The target is the nucleoid-associated protein YbaB from Mycobacteriaceae: MSRAERASETIGALLDAVYEWEAEVDAFTSTGDDDADVVVTHDGRGRMIEVTIRPGLQEELTVSELEDAVNAEIAHNAKRAQGALDAIGQKFLNKFAHIPEEMANHPVAARFATALRAAE

The starting binder is a nanobody of 124 residues: QVKLEESGGGSVQTGGSLRLTCAASGRTFSTYSMGWFRQAPGKEREFVSGISWNGGVTGYADSVKGRFTISRDNAKNTVDLQMNSLKPEDTAIYYCAASSLRPPLPLPALYDYWGQGTQVTVSS

Predicted structure:
């Protein structure tokens, strides 16, 4: 395999991995325990997209206690989501942390980057 | 659109330290991964360090690992590069760059926005 063919194959594999990572993050959600008093779901952008409060909880807690429970679970689930996303991202980054300079600047990468921007 | 402006460059002796700051304007700074690149005279632009949009994932070139630390503050719309134990080989123009991809990949072509650069000079 020629040097040019190896470079093209390597850049293509890297871009496939980037698309796979982006798809995994776009599909990502993290949801707390479904039997908890407050259940929160976060997406791959860190946005809170759903909050569920067990029916009747407002009759069991003061307003202050309810606020504390909701805020605590939002914070707890945000940390869970962050940790999972970080682990996914770090594994991908480690796999490609040592891209040779000659491949990082190869014209094939620029062409793929240009096509990606145009498709947006 | 994002506009990036680097600051903190200058001249320092071998073994010294500098802190570079990249200030971003734009409402969506927290959705971009950020990278620092550098270019010495006669050389290709090379990756130095990168940080994911949320700050949770960082990467470093082998040549700077252990000496440089990248961080970001999404409330201030800044990315910093703390550079310690500087060597003459670190002399370059340093560029801040932003990418819409979440991981901070070491491929300049994947970065959409670039600053104008700040000079770092390390004398022996």
């Amino acid at each position: 395999m020629s040097r040019a063919e190896r470079a093209s194959e390597t850049i293509g594999a890297l871009l496939d991995a980037v698309y796979e990572w982006e798809a995994e993050v776009d599909a990502f959600t993290s949801t707390g325990d479904d039997d908890a008093d407050v259940v929160v779901t976060h997406d791959g952008r860190g946005r809170m997209i759903e909050v569920t409060i067990r029916p009747g909880l407002q009759e069991e807690l003061t307003v202050s206690e309810l606020e504390d429970a909701v805020n605590a679970e939002i914070a707890h689930n945000a940390k869970r989501a962050q940790g999972a996303l970080d682990a996914i991202g770090q594994k991908f980054l480690n796999k490609f942390a040592h891209i040779p300079e000659e491949m990082a600047n190869h014209p094939v990468a620029a062409r793929f980057a240009t096509a990606l921007r145009a498709a947006e | 659109q994002v506009k990036l402006e680097e600051s903190g460059g200058g001249s320092v002796q071998t073994g010294g330290s500098l802190r570079l700051t990249c200030a971003a304007s734009g409402r969506t700074f927290s959705t971009y991964s950020m990278g620092w690149f550098r270019q010495a005279p006669g050389k290709e632009r090379e990756f130095v360090s990168g940080i994911s949009w949320n700050g949770g994932v960082t990467g470093y070139a082998d040549s700077v690992k252990g000496r440089f630390t990248i961080s970001r503050d999404n409330a201030k719309n800044t990315v910093d590069l703390q550079m310690n134990s500087l060597k003459p080989e670190d002399t370059a123009i340093y560029y801040c760059a932003a990418s819409s991809l979440r991981p901070p990949l070491p491929l300049p072509a994947l970065y959409d926005y670039w600053g104008q650069g700040t000079q770092v000079t390390v004398s022996s």

The site is largely helical. The binder's CDR3 lies against nonpolar target residues, including V18, W21, L93 and I99, and pairs with target R117, while CDR2 meets the helix running from target Q82 to L93. Numbering is sequential along each chain, not an antibody scheme. All structures and binding effects described here are computed, not measured. Each design edits the reference, the best binder so far, and is compared with it.

The first design, T31E in CDR1, is predicted to be neutral. Binder T31 only grazes target R45, and the glutamate forms no stable contact despite its complementary charge. The starting binder remains the reference.

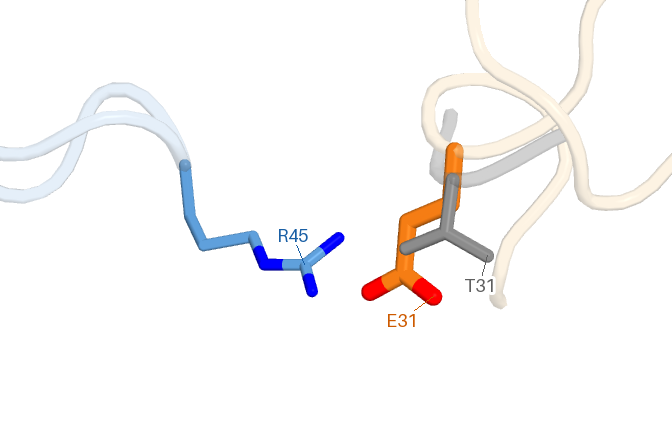
T31E beside target R45, with the old side chain in gray, the new one in orange and target residues in blue. The close-ups each come from a single predicted structure, whose polar contacts are dashed; the description keeps to bonds found in a majority of the models.

Combining T31N with G59N in CDR2 also leaves predicted binding about the same. Binder N31 finds no lasting partner, N59 rests against target L93, which glycine hardly reached, and N54 gains a hydrogen bond to target D86. Neither edit is kept.

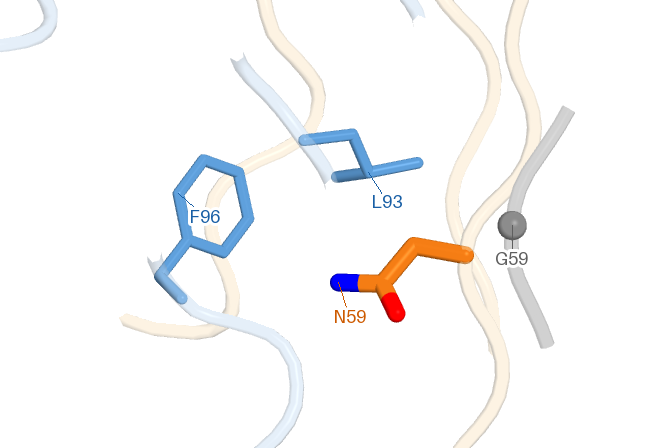
G59N with target L93 and F96.

P103F, in CDR3, is predicted to strengthen binding greatly. The phenylalanine retains proline's contact with target W21 and extends to G89. Glycine leaves room on a helix surface, which the larger hydrophobic side chain plausibly fills. Elsewhere, binder T58 gains a backbone hydrogen bond to target Q90, while binder R102 loses its salt bridge to target E22. This design becomes the reference.

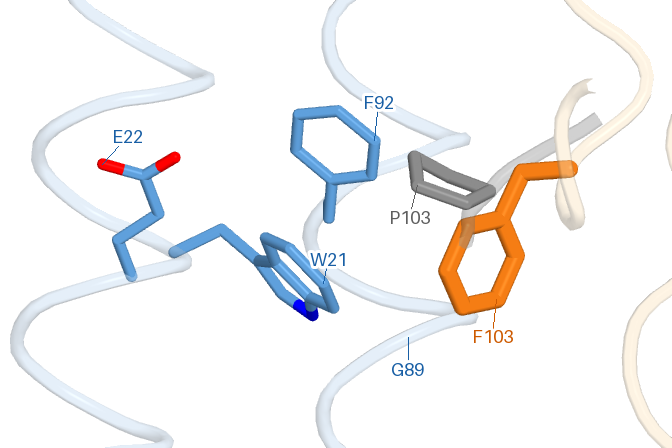
P103F with target W21, E22, G89 and F92.

V57I, in CDR2, is predicted to impair binding. Valine and isoleucine both sit against target D86, G89, Q90 and L93, so the contacts do not explain the loss. Valine is retained.

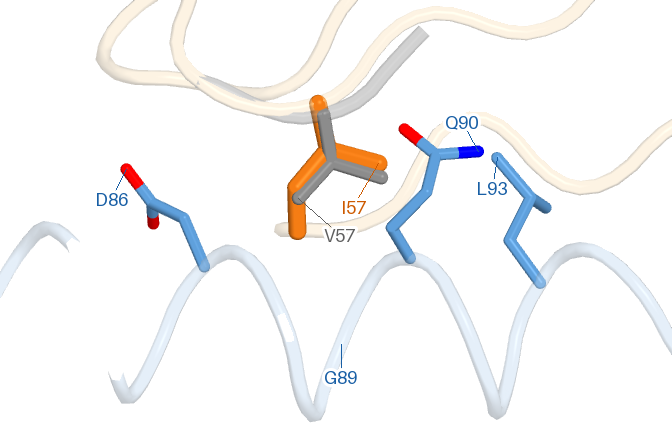
V57I with target D86, G89, Q90 and L93.

With P106Y in CDR3, the modelled interface deteriorates sharply. Binder P106 lies against target F96 in the reference, whereas the tyrosine variant cannot be placed reliably. Losing proline's backbone constraint may disturb the loop, and the edit is discarded.

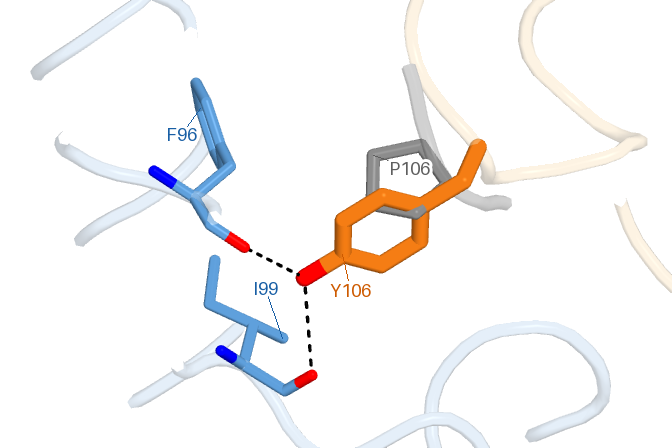
P106Y with target F96 and I99.

The neighboring edit L105I is predicted to have little effect. Both isomers contact target F92 and F96, suggesting that this aromatic patch accepts either branching pattern. Binder R102 gains a hydrogen bond to the backbone of target G44, but binder T58 loses its bond to target Q90. The reference stands.

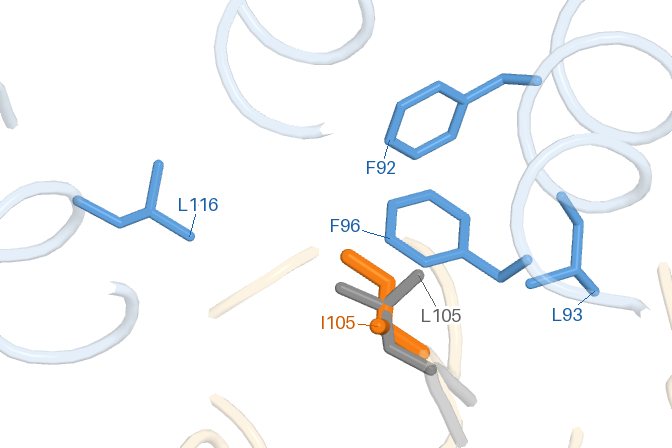
L105I with target F92, L93, F96 and L116.

D112G, near the end of CDR3, is predicted to weaken binding. The aspartate forms a salt bridge with target R117, which glycine scarcely touches, and binder L110 loses a backbone hydrogen bond to the same arginine. New contacts elsewhere, including binder S100 with target E120, apparently do not compensate. The aspartate stays.

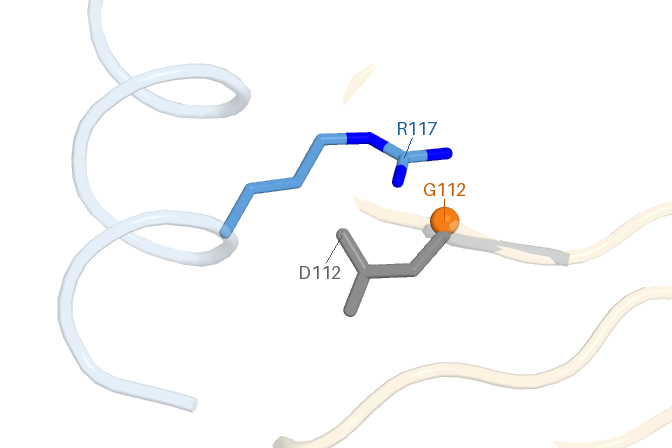
D112G with target R117, showing the old binder superimposed on the new pose.

Together, the CDR3 edits L101Q and F103L are predicted to boost binding. Binder L101 merely rests against target E120, whereas glutamine hydrogen-bonds to it, a more natural match for a carboxylate. Binder L103 preserves the contacts with target W21 and G89. Nearby, binder L105 and P106 leave target F96 and engage V18 and I99, respectively. The gain cannot be assigned to either edit alone, and both enter the reference.

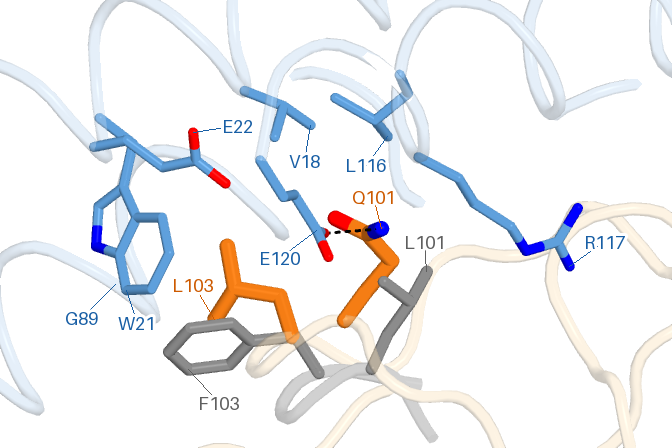
L101Q and F103L with target V18, W21, E22, G89, L116, R117 and E120.

The CDR2 pair T58Q and G59L is predicted to be neutral. Binder Q58 keeps the hydrogen bond to target Q90, which uses the binder's backbone and so need not depend on threonine. Binder L59 adds packing against target L93 and A97, but binder V57 loses target G89 and binder R102 loses target W21. These changes may offset one another, and the pair is not carried forward.

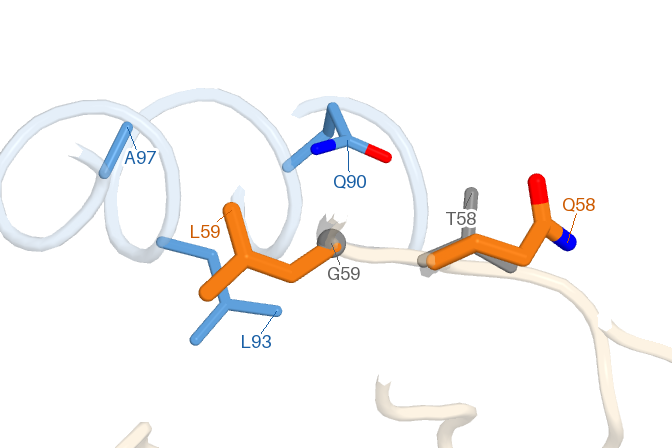
T58Q and G59L with target Q90, L93 and A97.

V57I, now applied to the reference carrying Q101 and L103, is predicted to improve binding. Its target partners are again D86, G89, Q90 and L93, so the contacts do not explain the reversal. Binder residues 57 and 103 both touch target G89, and the extra carbon may fit better beside leucine than beside phenylalanine. Isoleucine joins the reference.

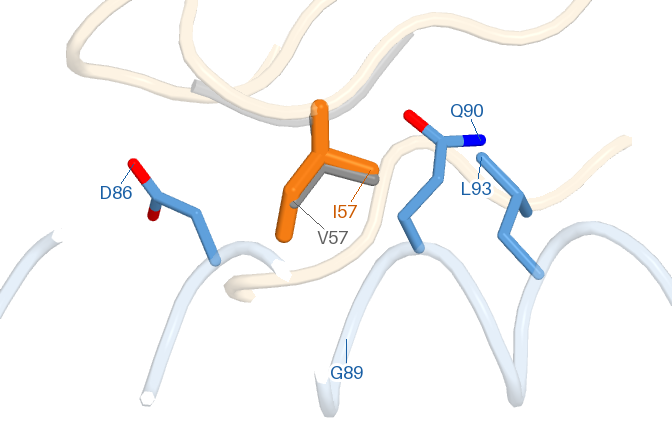
V57I with target D86, G89, Q90 and L93.

A109Q, in CDR3, makes no appreciable difference to predicted binding. Like alanine, the glutamine touches target A110 and bonds through its backbone to target R117. It adds contact with target A109 and a hydrogen bond to the backbone of target A104, which may only repay the cost of shedding water from the amide. Alanine is retained.

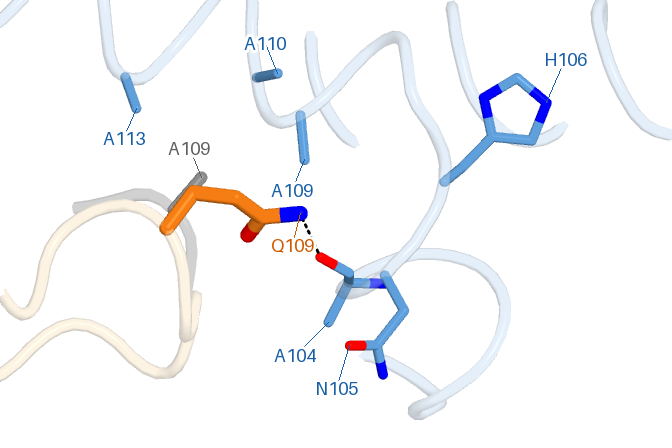
A109Q with target A104, N105, H106, A109, A110 and A113.

R102L with L110E, both in CDR3, is predicted to be strongly deleterious. In the reference, binder R102 lies against target W21, close to the like-charged target R45, and binder L110 contacts target A113 and L116. The variant has no dependable pose. Placing a charge on the nonpolar patch under binder residue 110 could be costly, as could losing arginine at 102, but the effects are not separated. Both edits are dropped.

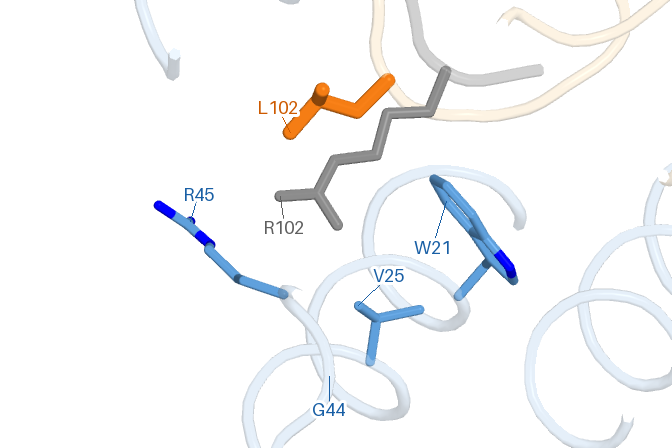
R102L with target W21, V25, G44 and R45, showing the variant superimposed on the earlier design's pose.

P106I is predicted to diminish binding substantially. Proline here contacts target I99, while isoleucine reaches F96 and A97 as well, and binder I57 loses target L93. Broader hydrophobic contact apparently cannot replace the shape that proline gives the loop. The reference is unchanged.

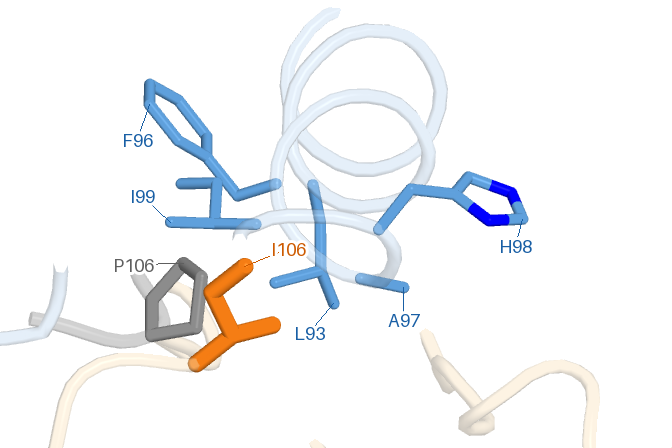
P106I with target L93, F96, A97, H98 and I99.

The modelled interface also deteriorates markedly with P106S. Serine exchanges proline's packing on target I99 for a hydrogen bond to that residue's backbone. Aromatic, aliphatic and small polar replacements all fare poorly, which points to the proline ring itself rather than to size or polarity. Proline stays.

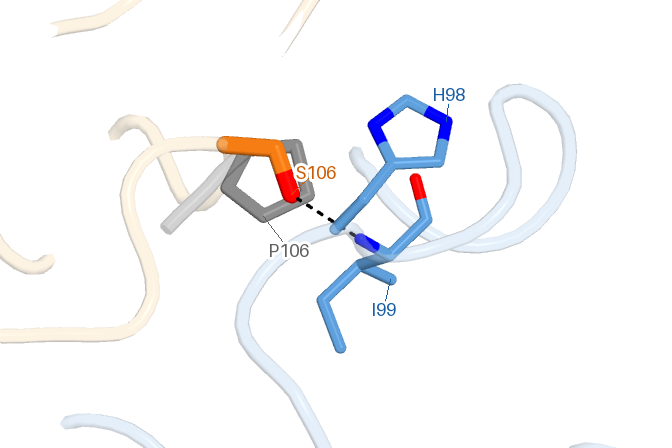
P106S with target H98 and I99, showing the old binder superimposed on the new pose.

L107Y combined with L110H, again in CDR3, is predicted to impair binding severely. In the reference, binder L107 nestles against target I11, L14 and A104, and binder L110 against target A113 and L116. The variant's position is too uncertain to assign contacts. Rigid, partly polar rings may suit these aliphatic surfaces poorly, though neither edit can be blamed individually. Both leucines are kept.

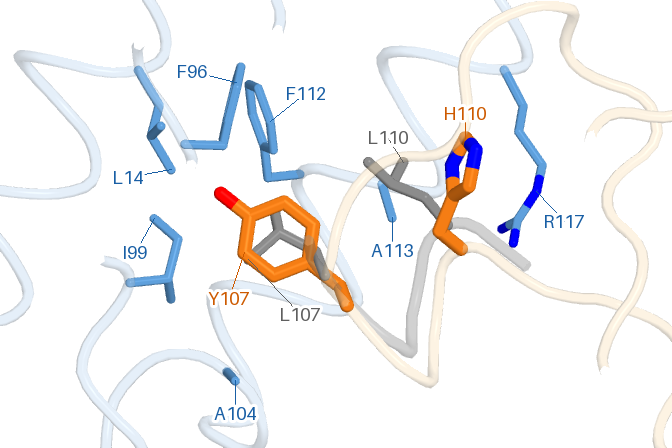
L107Y and L110H with target L14, F96, I99, A104, F112, A113 and R117.

I57T is predicted to weaken binding. Threonine still touches target Q90 and L93 and donates a hydrogen bond to the backbone of D86, but gives up isoleucine's packing on D86 and G89. Nonpolar coverage of this helix seems to matter more than the added bond, and the edit is not adopted.

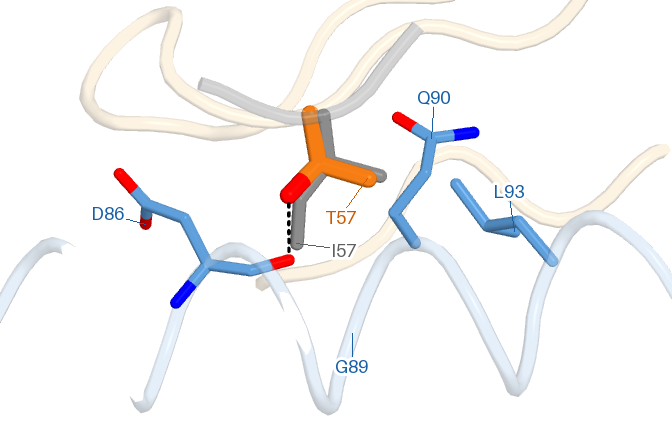
I57T with target D86, G89, Q90 and L93.

The best design overall therefore carries V57I, L101Q and P103L, the last reached by way of phenylalanine. It is predicted to bind far more strongly than the starting binder, with moderate confidence in the modelled interface.

Its sequence is: QVKLEESGGGSVQTGGSLRLTCAASGRTFSTYSMGWFRQAPGKEREFVSGISWNGGITGYADSVKGRFTISRDNAKNTVDLQMNSLKPEDTAIYYCAASSQRLPLPLPALYDYWGQGTQVTVSS

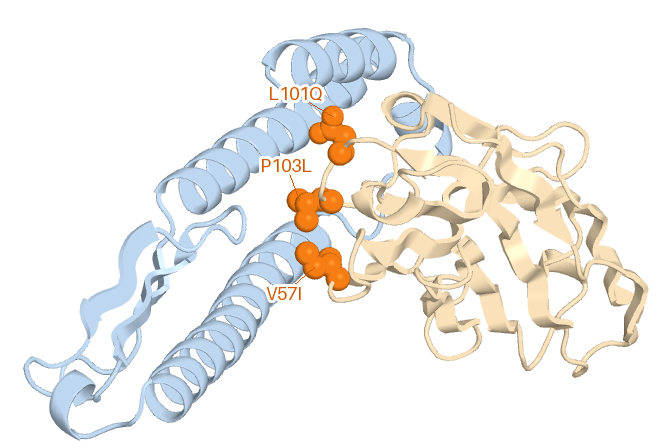
The final complex, with the target in pale blue, the binder in pale orange and side chains that differ from the start as orange spheres.

The predictions favor a binder that lays a hydrophobic CDR3 across the target's helices. Binder position 103 wants a large nonpolar side chain against target W21 and G89, position 105 accepts leucine or isoleucine, and position 106 needs proline beside target I99. Leucines at binder positions 107 and 110 are best preserved, although they were changed only in paired edits. In CDR2, position 57 favors a branched aliphatic residue over target D86 to L93, with the choice of valine or isoleucine apparently depending on the nearby CDR3.

Among polar contacts, the predictions favor binder D112 paired with target R117 and, less certainly, binder Q101 facing target E120. The edits tried at binder positions 31, 58, 59 and 109 offer no predicted gain. The changes to avoid are replacing binder P106, removing the charge of binder D112, trading packing at position 57 for a hydrogen bond, and probably placing charged or polar aromatic side chains at 107 and 110.